# Designing a minibinder against a sensor histidine kinase

The target is a sensor histidine kinase from Melissococcus plutonius, possibly just one domain of it.

Target sequence: MLNKANKLNVMINELFEMTRFDHYQITLSKQPINLSVMVHQLFYEFKPVLKEGQSFSLDIQKDLVIVSDLTLMERILDNIVKNAINYGLPNSNISFHLEKNRENKIILAISNTCLPINHEQLQHVFEPFYRIDESRSSHDGGTGLGLYITKNFVEKLGGSITFQYEDNRANVQILFPQ

Starting binder: SKRRRRARRKIEKAFQELQKDVEEELEEVPKNPPEDEKEREKALDKFDKDVEKEALKFLKLLERIRRELNQ

Co-folded model of the target and the binder:
């Protein structure tokens, strides 16, 4: 019961957060963001909470600047890194890629080694409350809202998000236009 | 704007109703839980599903309000 109440509180706070950003839909607080610096700082902050033997490999284009909402961007990045760590296997590498392509679009991708994900599961990963491994996710405190919220925030910033699985690796890719 | 303030009030009321419904679901958890482990697991699973059902109603309302504001 106590664990159920705590998980419920986390879920309610996540839903409340979504209502707050809906109030600010037209009033995004856009500013220049050095995304490269932000990502490096974020990974530094997450290093202490890696699982045993997990490591980061970062391939980050230098001094990549985007004009966007700082708060939403921080929440997006925070969510995808947490997801990669939580679903990532121990003794495995988490890789992160950040670049601006020839079309002047920003590509951001994170990959982790994980348990097998079949095609039917991939169809549902962005649905609210969906968990790839239902028994594991229920017991480790996950609400199943993380990717749903992340997709909502990414789309609010004008971007798109995809989830792919191949060769024991999950890959979350986010594309921001300019 | 007048439309945004109306939408905000709708969202706030819906969120308060969600909190109330979830609290009622928590209070409805059996006072005398089944002694059988499988029956206890079913009851907890039902609680989780009922809470998620209420949250999905709320999320659908948010999506509807968002679409109306963009028209």
């Amino acid at each position: 019961m106590l664990n159920k109440a705590n998980k419920l509180n986390v879920m309610i706070n996540e839903l409340f957060e979504m209502t707050r950003f809906d109030h600010y839909q037209i009033t995004l607080s856009k500013q220049p963001i050095n995304l490269s610096v932000m990502v490096h700082q974020l990974f530094y902050e997450f290093k202490p909470v890696l699982k045993e033997g997990q490591s980061f490999s970062l391939d980050i284009q230098k001094d990549l600047v985007i004009v966007s909402d700082l708060t939403l961007m921080e929440r997006i990045l925070d969510n995808i890194v947490k997801n990669a760590i939580n679903y990532g296997l121990p003794n495995s590498n988490i890789s992160f890629h950040l670049e601006k392509n020839r079309e002047n679009k920003i590509i951001l991708a994170i990959s982790n080694t994980c348990l097998p994900i079949n095609h039917e599961q991939l169809q549902h990963v962005f649905e609210p409350f969906y968990r790839i491994d239902e028994s594991r996710s229920s017991h480790d405190g996950g609400t199943g809202l993380g990717l749903y919220i992340t997709k909502n925030f990414v789309e609010k910033l004008g971007g798109s998000i995809t989830f792919q699985y191949e060769d024991n690796r999950a890959n979350v890719q986010i594309l921001f236009p300019q | 704007s007048k439309r945004r303030r109306r939408a905000r009030r709708k969202i706030e009321k819906a969120f308060q109703e969600l909190q109330k419904d979830v609290e009622e679901e928590l209070e409805e958890v059996p006072k005398n839980p089944p002694e059988d482990e499988k029956e206890r697991e079913k009851a907890l699973d039902k609680f989780d599903k009922d809470v998620e059902k209420e949250a999905l109603k709320f999320l659908k309302l948010l999506e509807r309000i968002r679409r109306e504001l963009n028209q």

Nothing here is measured in a laboratory: the structures and all effects on binding are computed predictions.

## Binder helix 2, facing target Thr19 and Phe129

Q: Is the Phe58His candidate worth pursuing for binding?

A: No, it is predicted to bind worse than the starting design, which remains the running best. Phe58, in binder helix 2, rests against target Thr19; with histidine, the binder cannot be placed reliably. The smaller, more polar ring may cover the threonine's methyl group less well.

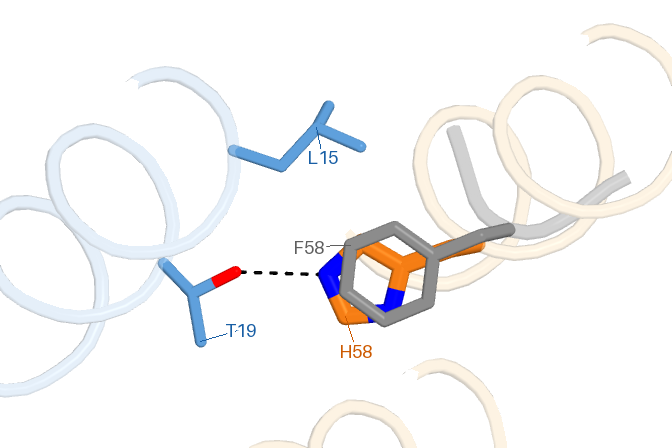
Phe58His, with the old side chain gray, the new one orange, and target Leu15 and Thr19 blue. Here and below, any dashes link polar atoms that lie close in one sampled model; some don't hold up in repeat predictions, and the text doesn't count them.

Q: Does Asn70Ser make the binder bind better?

A: No, predicted binding stays about the same. Asn70, at the end of helix 2, only grazes target Gln25, and serine finds no lasting partner. The binder shifts and its Arg66 loses a salt bridge to target Asp22, suggesting that neither contact is essential.

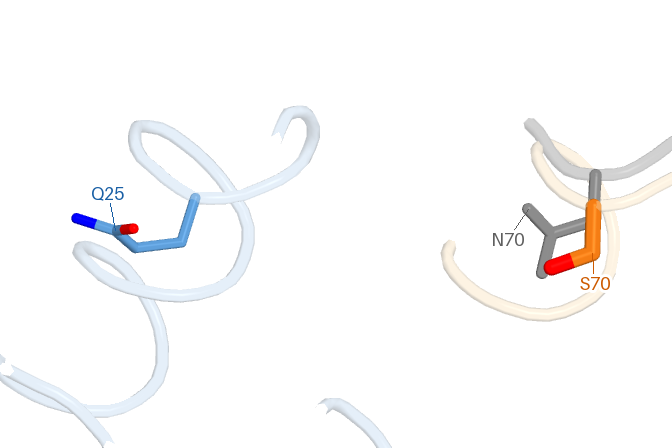
Asn70Ser beside target Gln25.

Q: Would I regret ordering Ala55Met/Arg66Lys?

A: Probably; modelled binding gets worse. In helix 2, Ala55 lies against target Phe129, while Arg66 pairs with target Asp22 and touches Gln25. The candidate has no dependable bound arrangement. Methionine may crowd a space that suits alanine, but its effect cannot be separated from the lysine's.

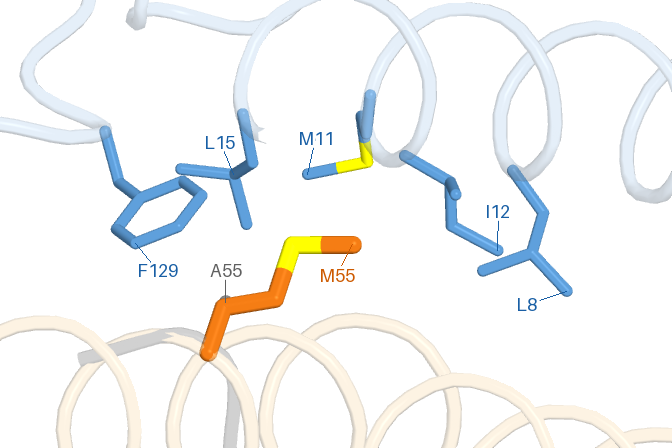
Ala55Met among target Leu8, Met11, Ile12, Leu15 and Phe129.

Q: Gain, loss or no change from Glu52Lys/Ala55Gly?

A: A predicted loss, with the binder's placement uncertain. Both original residues touch target Phe129, and Glu52 forms a salt bridge with target Arg131. Lysine reverses that charge, while glycine removes a methyl group and tends to loosen helices. Either could contribute.

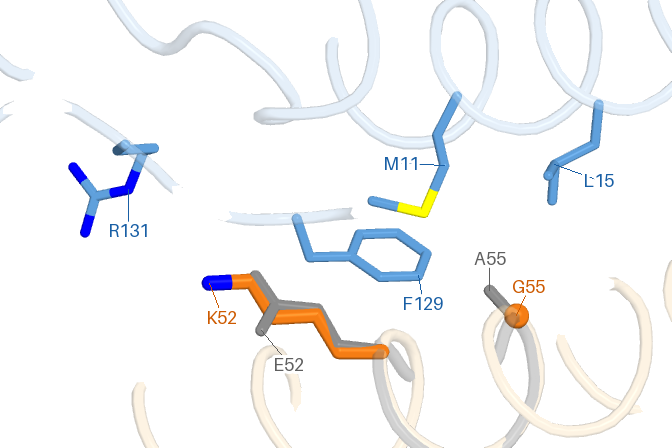
Glu52Lys/Ala55Gly with target Met11, Leu15, Phe129 and Arg131.

Q: Is it correct that Leu59Ile outperforms the running best?

A: No, the two are computed to be on par. In helix 2, isoleucine keeps leucine's contacts with target Leu15, Pro128 and Tyr148 but misses Met18. Elsewhere, several contacts rearrange and binder Arg66 loses its salt bridge. Similar hydrophobic bulk seems to suffice, and the starting design stays.

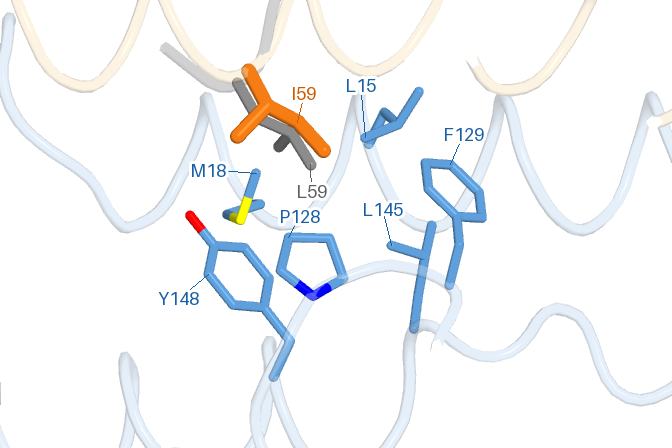
Leu59Ile with target residues including Leu15, Met18, Pro128 and Tyr148.

## Around target Asp22 and His23

Q: Is Leu18Phe/Leu62Arg worth pursuing?

A: Yes, it is predicted to bind better and becomes the running best. Both leucines hardly reach the target. In helix 1, Phe18 now lies against target Ile12 and Leu15. In helix 2, Arg62 touches target Met18, forms a salt bridge with Asp22 and hydrogen-bonds to Asn152.

Binder Val29 loses target Met1, but the longer side chains plausibly compensate by filling gaps with matching chemistry. Their separate shares are unknown.

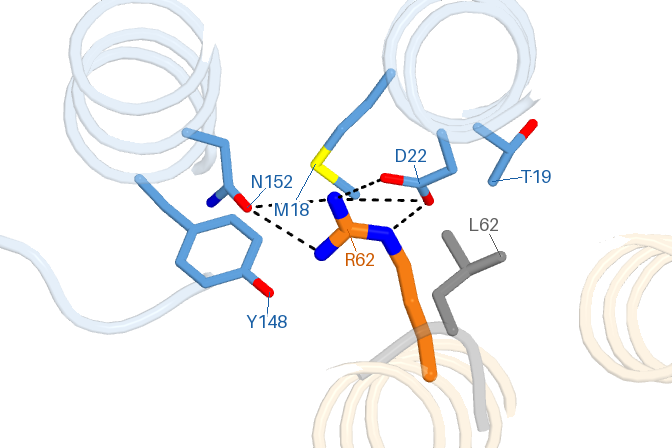
Leu62Arg with target Met18, Thr19, Asp22, Tyr148 and Asn152.

Q: Does Arg66Leu improve binding?

A: Yes, predicted binding goes up, and the replacement is kept. Late in helix 2, a salt bridge to target Asp22 gives way to simple packing against it. With binder Arg62 already pairing with that aspartate, a second positive charge may be unnecessary or even repel the first.

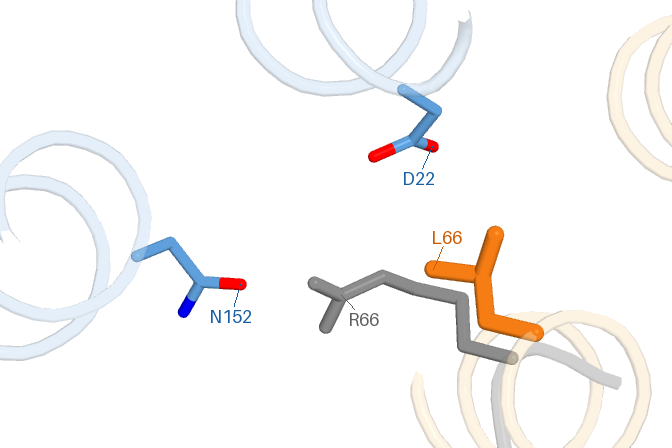
Arg66Leu near target Asp22 and Asn152.

Q: Is Arg8Lys/Glu52Lys something I'd regret ordering?

A: Not really; expected binding is unchanged, though the pair is not adopted. Lys8 in helix 1 keeps arginine's contact with target His23, and Lys52 still touches target Phe129. Binder Asp48 loses its bridge to target Lys4. Glu52 has no salt bridge in this running best, which may explain why reversal is tolerated.

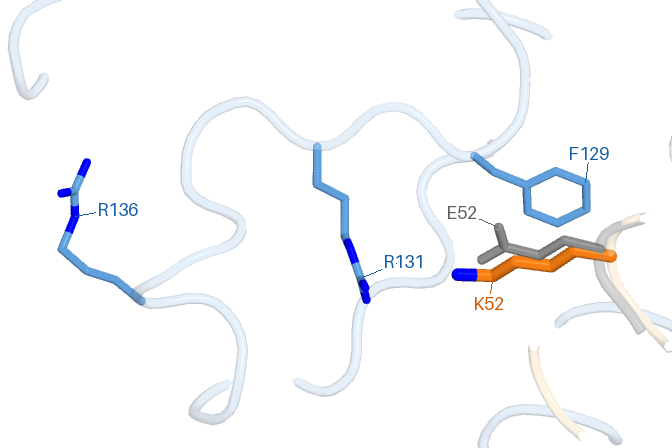
Glu52Lys with target Phe129, Arg131 and Arg136.

## Along the target from Met1 to His23

Q: Gain, loss or no change from Val29Tyr?

A: No predicted change, so valine stays. It has no stable contact here, whereas tyrosine reaches from helix 1 to target Met1. Binder Leu44 loses that same methionine, so one contact may simply replace another.

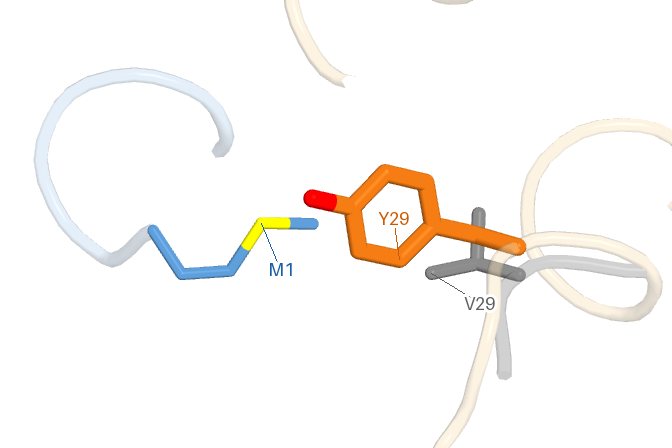
Val29Tyr beside target Met1.

Q: Is it correct that Ile11Thr/Phe47Tyr outperforms the running best?

A: It does in the prediction, and both replacements carry forward. In helix 1, Thr11 retains isoleucine's contact with target Thr19 and adds a hydrogen bond to target His23. In helix 2, Phe47 only brushes target Leu8, while Tyr47 leans on target Lys4. Binder Phe15, Gln19 and Glu23 also gain contact with target Ile12. Hydroxyl groups may suit these partly polar surroundings, though neither replacement is tested alone.

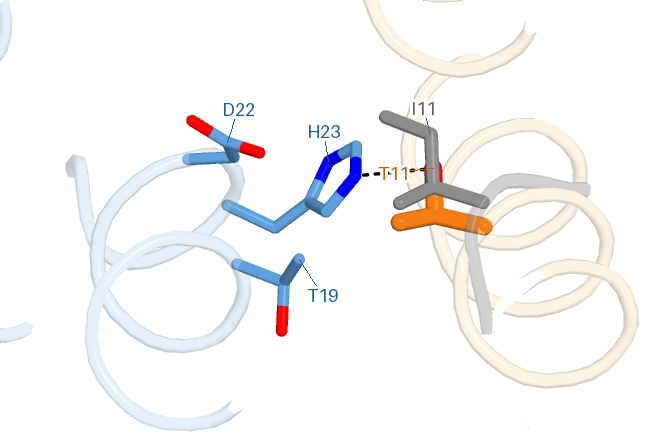
Ile11Thr with target Thr19, Asp22 and His23.

Q: Does Arg8Lys alone make the binder bind better?

A: No, modelled binding stays about level, and arginine remains. Either long, positive side chain lies against target His23. An added contact between binder Arg4 and target Gln25 brings no evident benefit.

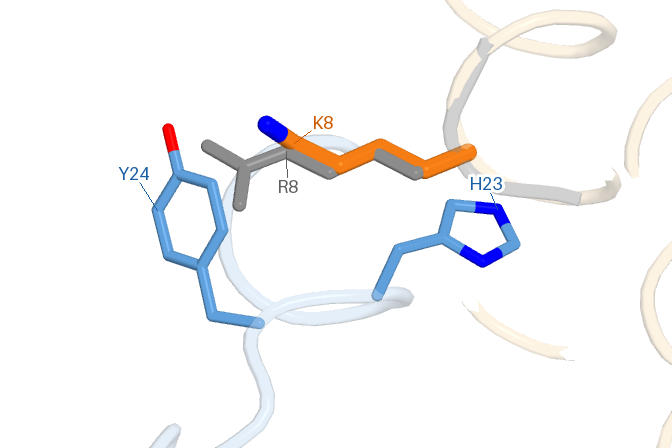
Arg8Lys beside target His23 and Tyr24.

Q: Would I regret ordering Phe58Asp/Glu63Phe?

A: Very probably; predicted binding is far worse, and no trustworthy complex emerges. In the running best, Phe58 covers target Thr19 and Glu63, also in helix 2, hydrogen-bonds to target Tyr148. Aspartate puts charge at a packing site, and phenylalanine cannot make that hydrogen bond. The result echoes Phe58His, although both replacements may matter.

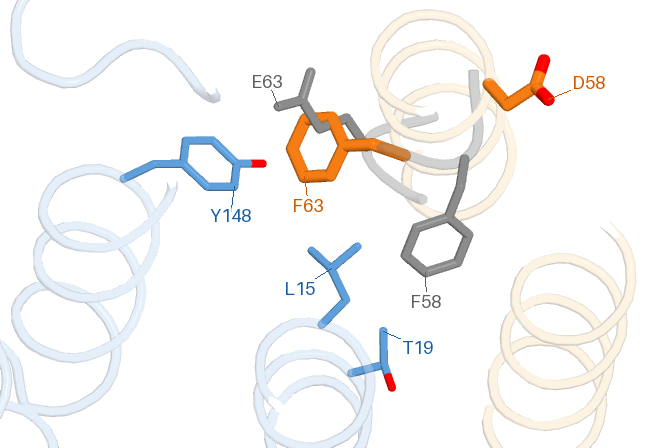
Phe58Asp/Glu63Phe laid onto the earlier design's pose, with target Leu15, Thr19 and Tyr148.

## Target Lys4 and the Phe129 loop

Q: Gain, loss or no change from Gln19Lys/Leu44Ser?

A: A predicted gain, giving a new running best. Lys19 in helix 1 touches target Ile12, as glutamine does. In helix 2, Ser44 trades leucine's packing against target Lys4 for a hydrogen bond, a natural match for an amino group.

Binder Val22 gains target Ile12 and binder Leu26 gains target Lys4 and Ala5, while binder Glu23 and Pro33 lose contacts. The benefit could come from either replacement, perhaps through this repacking.

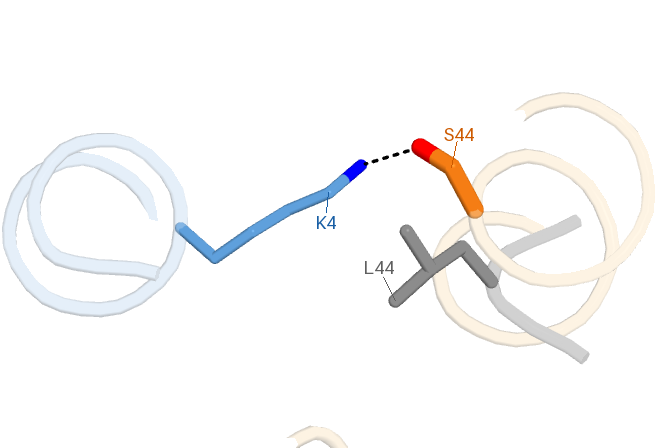
Leu44Ser beside target Lys4.

Q: Is it correct that Ala55Lys outperforms the running best?

A: No, it is predicted to underperform by a wide margin. Alanine sits against target Phe129, whereas lysine meets target Met11. Binder Phe18 and Val22 both lose target Ile12, and binder Leu26 loses target Lys4. A long, charged side chain apparently fits poorly here and disturbs even the other helix.

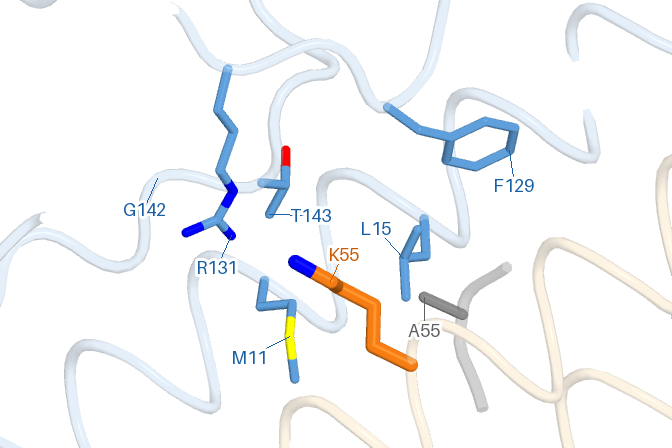
Ala55Lys with target residues including Met11, Leu15, Phe129 and Arg131.

Q: Is Tyr47Asn/Asp48Phe worth pursuing?

A: No, its computed binding is much worse. Target Lys4 loses both the packing of Tyr47 and the salt bridge from Asp48. Asn47 finds no steady partner, and Phe48 lies against target Lys7 and Leu8. Binder Asp45 picks up the bridge, but binder Lys19 and Val22 lose hydrophobic contacts. New contacts seemingly cannot offset the disruption, whichever replacement causes it.

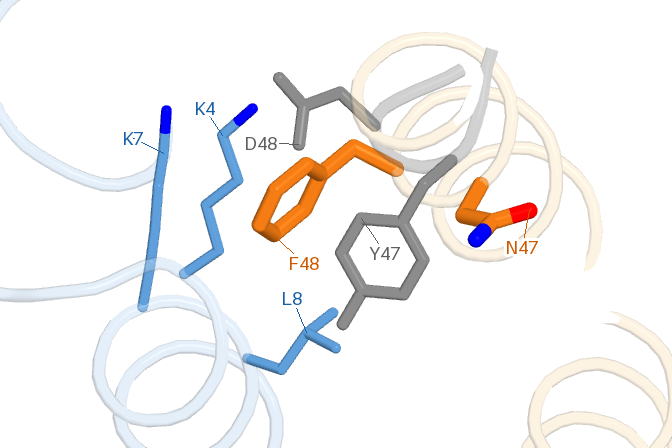
Tyr47Asn/Asp48Phe with target Lys4, Lys7 and Leu8.

## The two ends of the interface

Q: Does Glu12Lys/Leu26Tyr improve binding?

A: No, predicted binding is about the same, and neither helix 1 replacement is kept. Binder position 12 has no lasting target contact with either charge. Tyr26 preserves leucine's contacts with target Lys4, Ala5 and Leu8 and adds Met1, a terminal residue that may offer little grip.

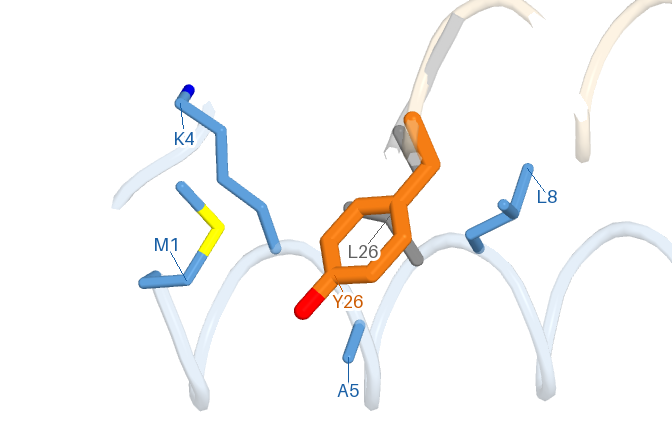
Leu26Tyr with target Met1, Lys4, Ala5 and Leu8.

Q: Is Ala7Tyr/Val29Trp something I'd regret ordering?

A: Not really; modelled binding is unchanged, and the running best stands. Binder position 7 only skims target His23 with either side chain. Trp29 keeps valine's contact with target Met1 and adds Lys4. As with Val29Tyr, extra bulk at the edge appears to add little.

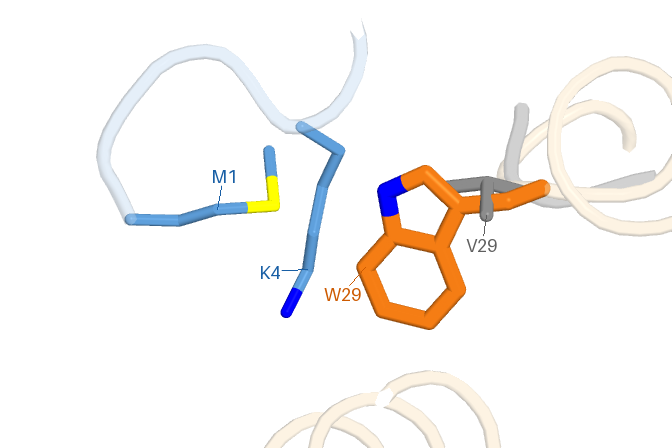
Val29Trp beside target Met1 and Lys4.

Q: Gain, loss or no change from Arg62Ala/Leu66Met?

A: A predicted loss, so the pair is dropped. Alanine gives up arginine's packing against target Met18, its salt bridge to Asp22 and its hydrogen bonds to Tyr148 and Asn152. Met66 keeps leucine's contact with target Asp22 and adds His23. Losing the arginine network is the likelier cause, though it is not isolated.

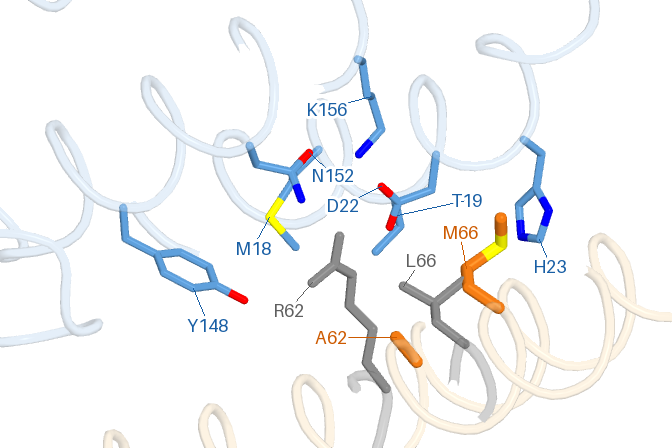
Arg62Ala/Leu66Met with target residues including Met18, Asp22, His23, Tyr148 and Asn152.

## The whole interface

The overall best carries Ile11Thr/Leu18Phe/Gln19Lys/Leu44Ser/Phe47Tyr/Leu62Arg/Arg66Leu. It is predicted to bind far better than the starting design, with a confidently modelled interface.

Final binder: SKRRRRARRKTEKAFQEFKKDVEEELEEVPKNPPEDEKEREKASDKYDKDVEKEALKFLKLRERILRELNQ

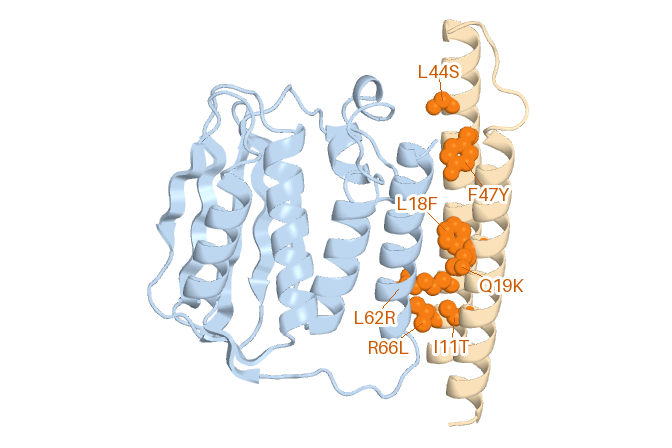
The final complex, with the target pale blue, the binder pale orange and side chains that differ from the start as orange spheres.

The predictions favor a hydrophobic center, with binder Phe15, Phe18, Val22 and Leu26 covering the target strip of Leu8, Ile12, Leu15 and Phe16. On helix 2, they favor small Ala55 against target Phe129, aromatic Phe58 against target Thr19, and leucine or isoleucine at 59.

Polar partners flank this center. Binder Ser44, Tyr47 and Asp48 offer target Lys4 a hydrogen bond, a ring and a negative charge. At the other end, binder Thr11 hydrogen-bonds to target His23, and Arg62 links target Asp22, Tyr148 and Asn152, with neutral leucine preferred to another arginine at binder position 66. Many of these preferences rest on paired replacements.

The predictions argue against lysine at binder position 55 and polar residues at 58 and, less directly, against methionine or glycine at 55 or removing Arg62 or the Tyr47 and Asp48 pair. Larger rings at 7, 26 and 29 are tolerated but bring no expected gain.